# Editing an antibody against the core-binding domain of XerD

The target is the core-binding domain of XerD, a tyrosine recombinase from *Chlorobaculum tepidum*. The site comprises two helices and the loop between them, and the binder is an antibody Fv.

Target sequence: EPWRKTLETFLNYLTLERNFSGNTRASYLNDLGRYLAWLHECGVKPEEAAPGDIRKFIQELHEIGLEASSIARNISAIRSFHKFLL

Starting binder: VH: EVQLVQSGAEVKKPGASVKVSCKASGYTFTDDPIHWVRQAPGQGLEWIGGISPSRGYTKYRQKFQGRVTMTADTSTSTVYMELSSLRSEDTAVYYCARLVFSIDDDSFGFYFDVWGQGTLVTVSS VL: DVQVTQSPSSLSASVGDRVTITCRSSQSFNPDNDKYLFSWYLHKPGKAPQLLIYEASTRASGVPDRFSGSGSGTDFTLTISSLQPEDFATYYCMQLAGNLYTFGQGTKVEIK

The two are predicted to dock like this:
Amino acid sequence: EPWRKTLETFLNYLTLERNFSGNTRASYLNDLGRYLAWLHECGVKPEEAAPGDIRKFIQELHEIGLEASSIARNISAIRSFHKFLL
Amino acid sequence: EVQLVQSGAEVKKPGASVKVSCKASGYTFTDDPIHWVRQAPGQGLEWIGGISPSRGYTKYRQKFQGRVTMTADTSTSTVYMELSSLRSEDTAVYYCARLVFSIDDDSFGFYFDVWGQGTLVTVSS
Amino acid sequence: DVQVTQSPSSLSASVGDRVTITCRSSQSFNPDNDKYLFSWYLHKPGKAPQLLIYEASTRASGVPDRFSGSGSGTDFTLTISSLQPEDFATYYCMQLAGNLYTFGQGTKVEIK
């Protein structure tokens, strides 16, 4: 998984620099893992993801039945991850 | 122009089934889900469920689970809602509506931007 | 078990009046951004419902400026600043409640 090292670096950043709990880390790992795998299947590099790519992913989550709270958590994780990449 | 055009009014007896169609035009059919909402006489709007045409994912309000089936035909850009074991309280106008999505930096929203003209289903003995 | 309650259930008003309708949900589904889960619809007998406001405060295309929405948490408001003859209708709020859609019971705005 080409994105795995970058994700682990981000999660370590959140744990050490932002004092994220183990439960929050686990949630972000799960949510971002799904997101990054989806980007990979679409042929989109994480650093090149456009707002339209994120929009399509969020719509997919709703279509498969995720609740609003889970979708909101995914959006927060994705935005935090992309801010980290800058 | 986005349009949703529904099949005509139906009169049914208790215990029968009804299948209402909703034909979409003016956009890429598989891009957005279509949901169904009804209004019984003297009542408010009641959400029934919806279908995502791209993968056929459906979700239904629990009250209708087991009596409603939604399907999509991508070759004709049409969704169908079938409601079985009809009762008099199922008498209503049934609407299809397109579910659209917006997202910004902080959050997201889903809402119904375009509605079909409605289909009156009357259940009487 | 989510309930979305509108107030009032009906009201009588004259052309030119300011009208305020409130919507309250029994449950928050996105505590920091609940407003994005709320939308408002107008419905007249014999016609399809019409989207007025989405994301609590954004007017849909073609909706006049006299319609505005506001609110946060579980309490949201639709305001018609100067009621027009075509505004006599029933108004509904809707919440995305989890992954399900729940309409308020409706508010009928009648001519006085």

All structures and outcomes here come from computed interfaces, and none has been tested by experiment. Binder residues are marked VH or VL, unmarked residues are the target's, and numbering runs sequentially along each chain. Each variant is compared with the parent sequence, the best design so far.

## VH F101D and VL N30Y

The starting binder has no reliable pose, so its contacts are unknown. What happens if VH Phe101 becomes an acid and VL Asn30 an aromatic? The variant probably ranks worse and is dropped. Its pose is also uncertain, so contacts offer no explanation.

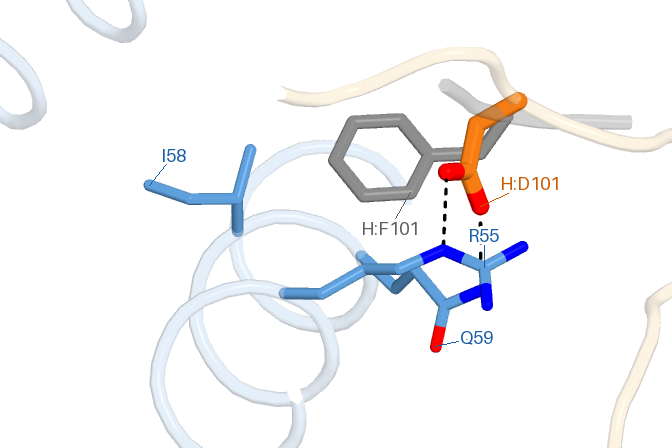
VH F101D, with the old side chain in gray, the new one in orange, and target Arg55, Ile58 and Gln59 in blue. The close-ups each come from a single predicted structure, whose polar contacts are dashed; only those that persist from model to model count as bonds in the text.

## VH F101E and VH D106Y

What about a longer acid in place of VH Phe101, with tyrosine replacing VH Asp106 in the same loop, CDR-H3? Predicted affinity decreases, and the parent sequence stays. There is still no dependable pose to interpret.

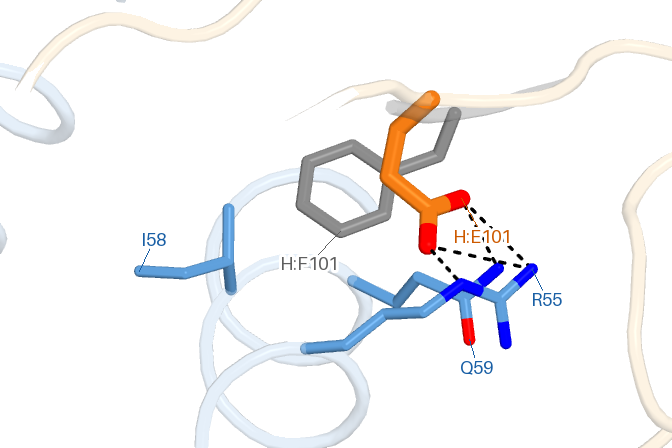
VH F101E beside target Arg55, Ile58 and Gln59.

## VH D32H

Does it matter if VH Asp32, in CDR-H1, becomes histidine? This variant ranks better and becomes the parent sequence. A credible pose emerges, in which VH His32 just grazes Gln59. With so little contact, the benefit may come from removing a negative charge near Glu60 and Glu63.

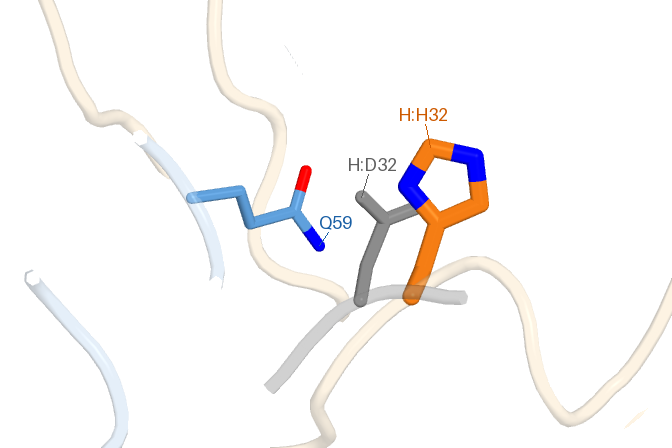
VH D32H beside target Gln59.

## VH I103L

VH Ile103 rests against Arg55 and Ile75. How does its isomer leucine fare? The ranking is essentially unchanged, and the edit is not kept. Leucine retains only Ile75, while VH Tyr57 gains a hydrogen bond to Glu60 and VH Phe110 meets Ile71. Loss and gains may cancel.

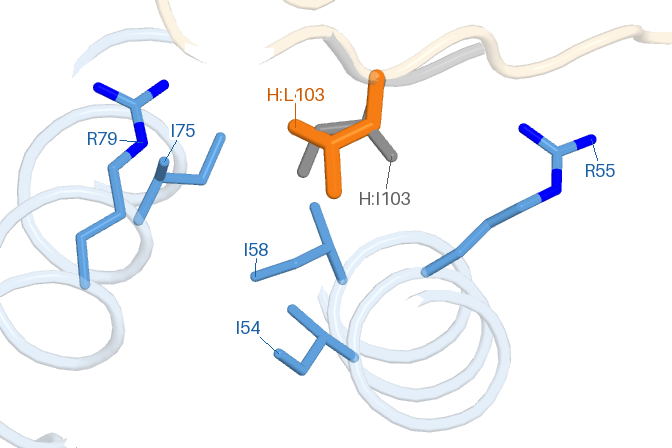
VH I103L among target Ile54, Arg55, Ile58, Ile75 and Arg79.

## VH D31T and VH P33H

VH Asp31 hydrogen-bonds through its backbone to Gln59, and VH Pro33 lies against Glu63. What do threonine and histidine do in their places? Predicted affinity decreases sharply, and both are discarded. The pose becomes unreliable. Histidine may crowd the interface, though either edit could be responsible.

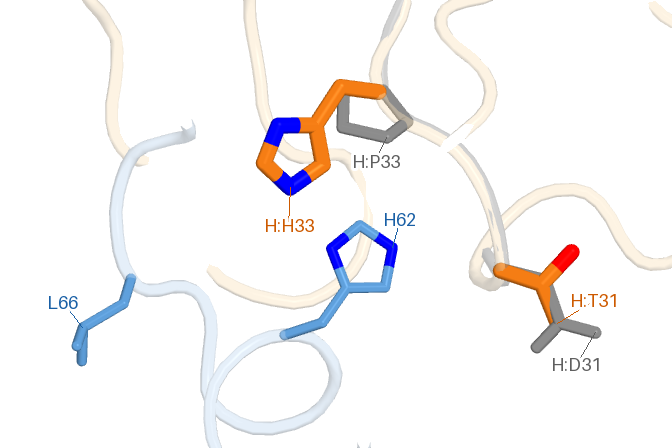
VH P33H and VH D31T with target His62 and Leu66, the old binder overlaid on the new pose.

## VH P33A and VL N99S

VH Pro33 touches Glu63, while VL Asn99 hydrogen-bonds to the Gly65 backbone and contacts Gly65 and Glu67. What if both shrink? The variant ranks about level, leaving the parent sequence in place. Alanine only brushes Glu63, and serine keeps just the Gly65 packing. New contacts may compensate: VH Tyr57 meets Glu60, and VL Phe29 bonds backbone to backbone with Ser69.

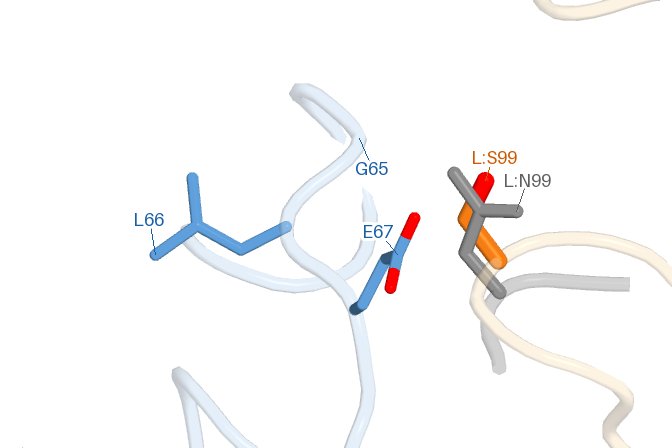
VL N99S beside target Gly65, Leu66 and Glu67.

## VH P33D and VH G109S

Suppose VH Pro33, against Glu63, becomes aspartate, and VH Gly109, which has no steady contact, becomes serine. Which way does the ranking move? It moves up, and both edits are carried forward. VH Asp33 sits against Glu63 despite their like charges, VH Ser109 finds no stable partner, and VH Ile103 now reaches Ile58. Subtle loop reshaping may outweigh the repulsion, but neither edit can be credited alone.

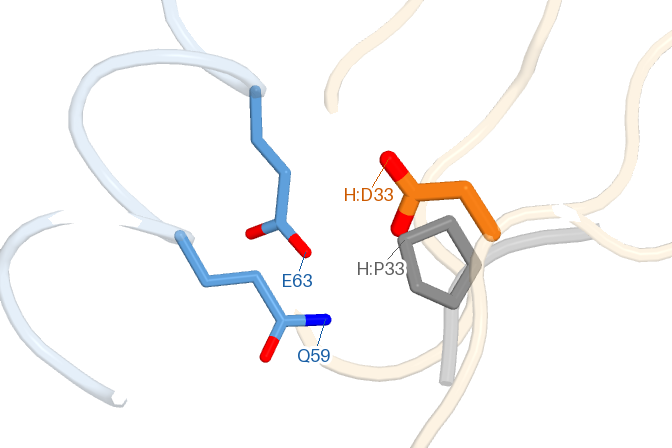
VH P33D beside target Gln59 and Glu63.

## VH H32G and VH F108Y

VH His32 grazes Gln59, and VH Phe108 covers Ala68, Ile71, Ala72 and Ile75. What follows from removing the first side chain and adding a hydroxyl to the second? Predicted affinity holds roughly steady, and neither edit is adopted. The pose is different, with glycine making no lasting contact and tyrosine lying against His62. The hydroxyl may suit the nonpolar patch poorly, with the new pose making up the difference.

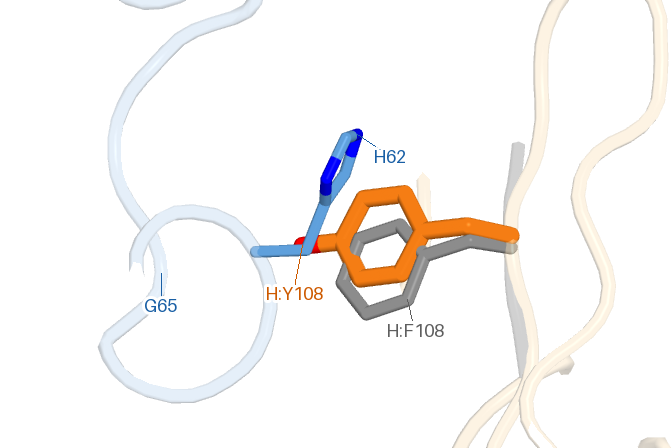
VH F108Y with target His62 and Gly65, the old binder overlaid on the new pose.

## VL N99S

VL Asn99 still bonds to the Gly65 backbone and touches Gly65 and Glu67. What does serine do by itself? It ranks worse, so asparagine stays. Serine touches only Glu67, and VH Ile103 loses Arg55 and Ile58, although VH Phe110 gains Ile71. Serine is probably too short for the hydrogen bond, a loss that other changes may have masked earlier.

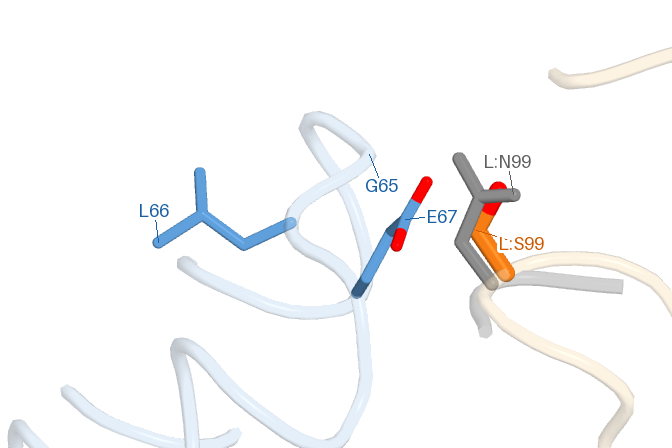
VL N99S with target Gly65, Leu66 and Glu67.

## VH I103L

VH Ile103 now contacts Arg55, Ile58 and Ile75. How does leucine do in this setting? Predicted affinity increases, and the edit joins the parent sequence. Leucine keeps Arg55 and Ile75 but loses Ile58, so the contacts do not explain the gain. The same edit was neutral before VH P33D and VH G109S, suggesting that its value depends on its surroundings.

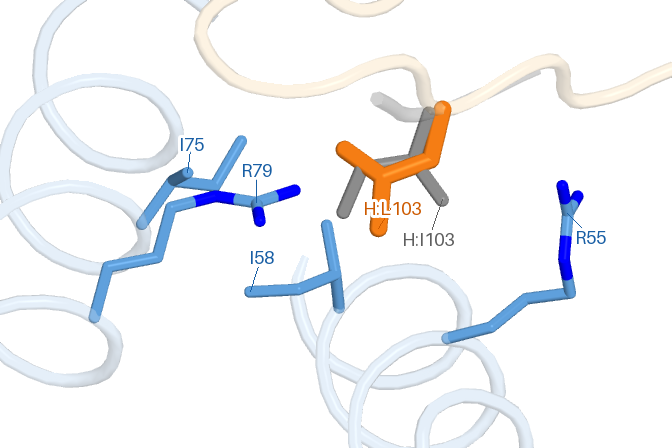
VH I103L among target Arg55, Ile58, Ile75 and Arg79.

## VH F101T and VL N99F

VH Phe101 lies across Arg55, Ile58 and Gln59, its backbone bonded to Arg55, while VL Asn99 holds Gly65 and Glu67. What if the first loses a ring and the second gains one? The variant ranks far worse and is set aside. No trustworthy pose remains, perhaps because contacts with both helix and loop are disturbed.

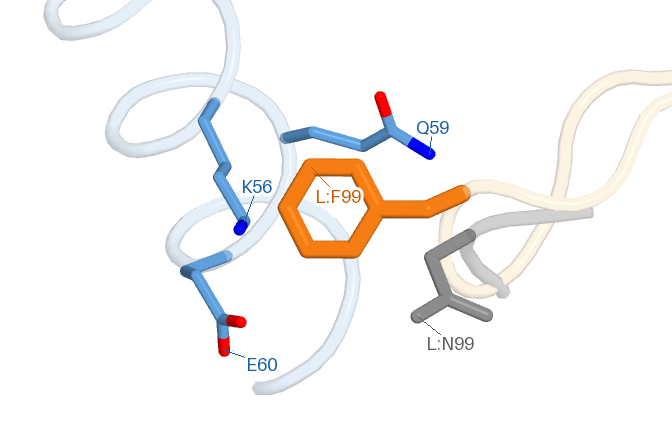
VL N99F with target Lys56, Gln59 and Glu60, the old binder overlaid on the new pose.

## VH Y57R and VH F108Y

VH Tyr57 hydrogen-bonds to Glu60 and leans on Glu60, Glu63 and Ile64. How does arginine fare there, with tyrosine replacing VH Phe108 on the nonpolar patch around Ile71? Predicted affinity decreases steeply, and the parent sequence stands. The binder cannot be placed with confidence. Arginine complements the acids in charge but may miss the ring's packing, and the added hydroxyl could also contribute.

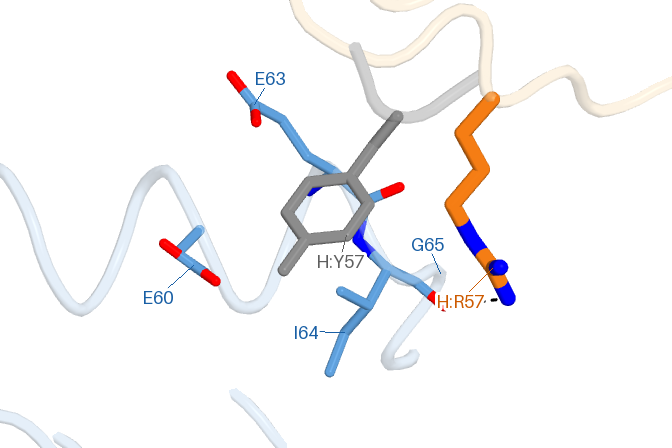
VH Y57R beside target Glu60, Glu63, Ile64 and Gly65.

## VH F101W and VL N99S

What if VH Phe101, on Arg55, Ile58 and Gln59, grows into tryptophan while VL Asn99, on Gly65 and Glu67, becomes serine? This pair ranks much worse and is dropped, with no convincing pose. Serine alone cost less in an earlier parent sequence, which hints that the larger ring also fits poorly.

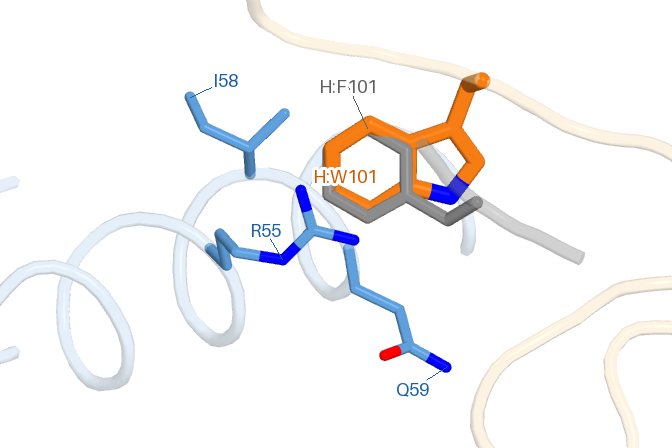
VH F101W beside target Arg55, Ile58 and Gln59.

## VH S52K and VH F110Y

VH Ser52 hydrogen-bonds to Glu63, and VH Phe110 rests on His62. What do lysine and tyrosine change? The ranking hardly moves, and neither is kept. In a shifted pose, lysine bonds to the His62 backbone, tyrosine bonds to His62 and reaches Ala68, and VH Lys59 forms a salt bridge with Glu67. VH Asp31 and VH Asp33 lose their links to Gln59 and Glu63, so the trade appears even.

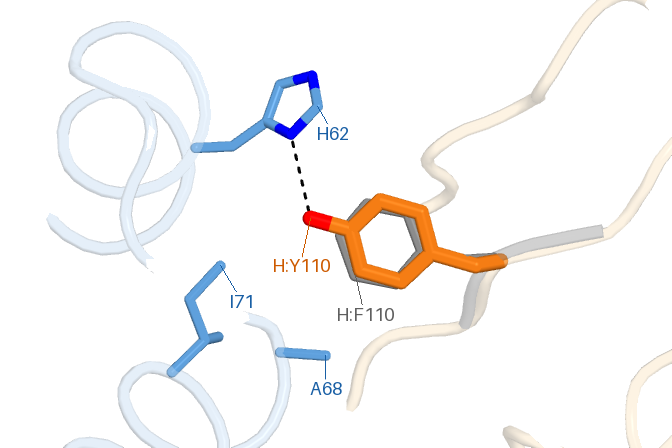
VH F110Y with target His62, Ala68 and Ile71, the old binder overlaid on the new pose.

## VH V100I and VH S102L

Neither VH Val100 nor VH Ser102 touches the target consistently. Do larger nonpolar side chains make a difference? Predicted affinity increases slightly, and both edits are retained. Neither new residue makes a steady contact, so any benefit is presumably indirect, perhaps through the shape of CDR-H3.

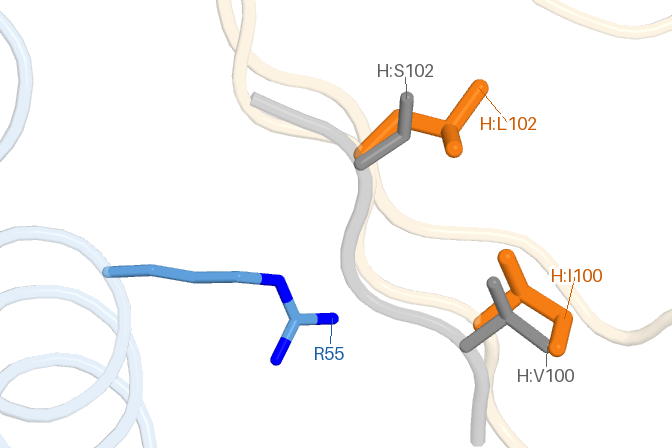
VH S102L and VH V100I with target Arg55.

## VH D33P and VH F108Y

VH Asp33 sits by the like-charged Glu63, and VH Phe108 spans Ala68, Ile71, Ala72 and Ile75. What comes of restoring proline and introducing tyrosine? The variant ranks far worse and is not adopted. Proline touches Gln59 and Glu63, but tyrosine keeps only Ile75. VH Ser52, VH Tyr57 and VH Phe101 lose hydrogen bonds, while VH His35 gains one to Glu63 and VH Arg55 pairs with Glu41. The losses probably outweigh both these gains and the relief from repulsion.

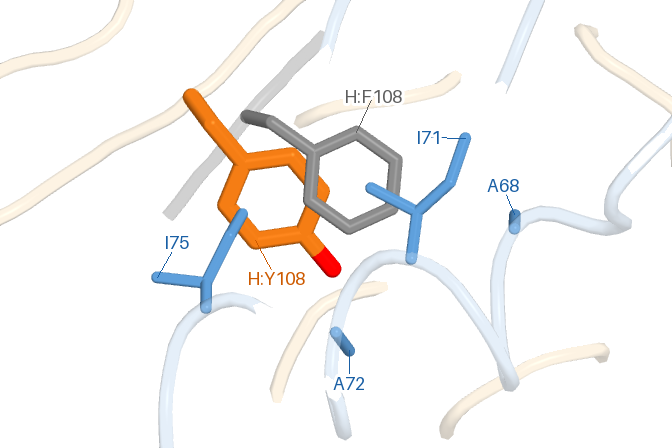
VH F108Y among target Ala68, Ile71, Ala72 and Ile75.

## VH F101D and VH F110T

VH Phe101 covers Arg55, Ile58 and Gln59, and VH Phe110 meets His62. How do small polar residues fare in their places? Predicted affinity decreases greatly, and the parent sequence is unchanged. The pose is no longer well defined. Any attraction between aspartate and Arg55 seems unable to offset losing both rings.

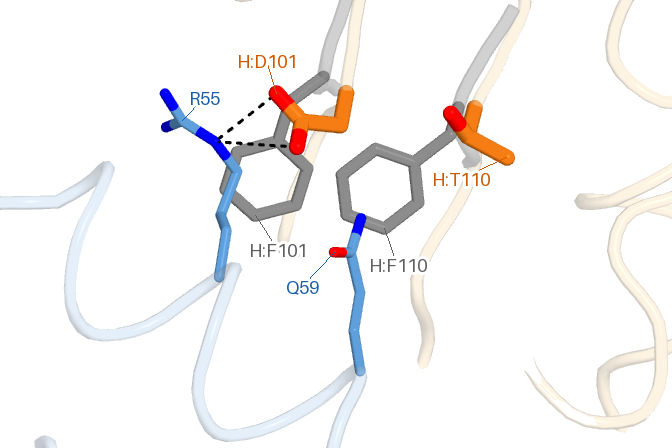
VH F101D and VH F110T with target Arg55 and Gln59, the old binder overlaid on the new pose.

## The resulting design

The best design carries D32H, P33D, V100I, S102L, I103L and G109S, all in VH. It ranks far better than the start, and its predicted interface is moderately confident.

Final sequence: VH: EVQLVQSGAEVKKPGASVKVSCKASGYTFTDHDIHWVRQAPGQGLEWIGGISPSRGYTKYRQKFQGRVTMTADTSTSTVYMELSSLRSEDTAVYYCARLIFLLDDDSFSFYFDVWGQGTLVTVSS VL: DVQVTQSPSSLSASVGDRVTITCRSSQSFNPDNDKYLFSWYLHKPGKAPQLLIYEASTRASGVPDRFSGSGSGTDFTLTISSLQPEDFATYYCMQLAGNLYTFGQGTKVEIK

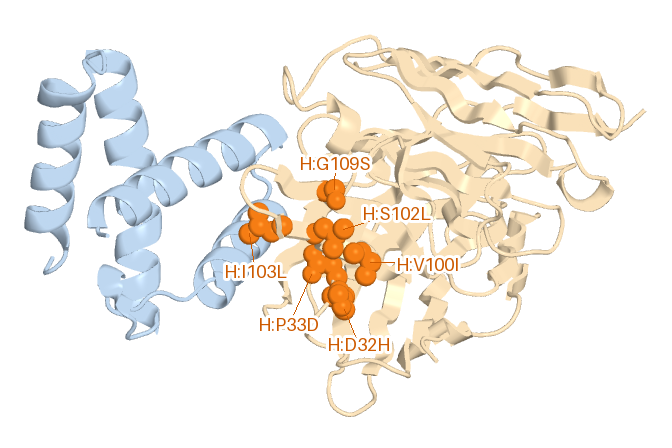
The final complex, with the target in pale blue, the binder in pale orange, and side chains that differ from the start as orange spheres.

## What this target wants from a binder

On the helices, the predictions favor nonpolar side chains: VH Phe101 across Arg55, Ile58 and Gln59, VH Leu103 against Arg55 and Ile75, and VH Phe108 on Ala68, Ile71, Ala72 and Ile75. Aromatic VH Phe110 and VL Tyr101 flank His62.

Around this core, they favor polar groups with the reach to form hydrogen bonds. The clearest case is VL Asn99 at the Gly65 backbone. The model also pairs VH Tyr57 with Glu60 and VH Ser52 with Glu63, and places salt bridges from VH Arg55 to Glu60 and from VH Asp106 to Arg79. At VH position 32, histidine is preferred to aspartate.

The predictions argue against shortening VL Asn99 and, from paired edits only, against replacing VH Phe101 or adding a hydroxyl to VH Phe108. Charge matching alone is a poor guide here: the favored designs tolerate an acid beside Glu63, keep their aromatic contacts, and improve through edits to nearby loop residues.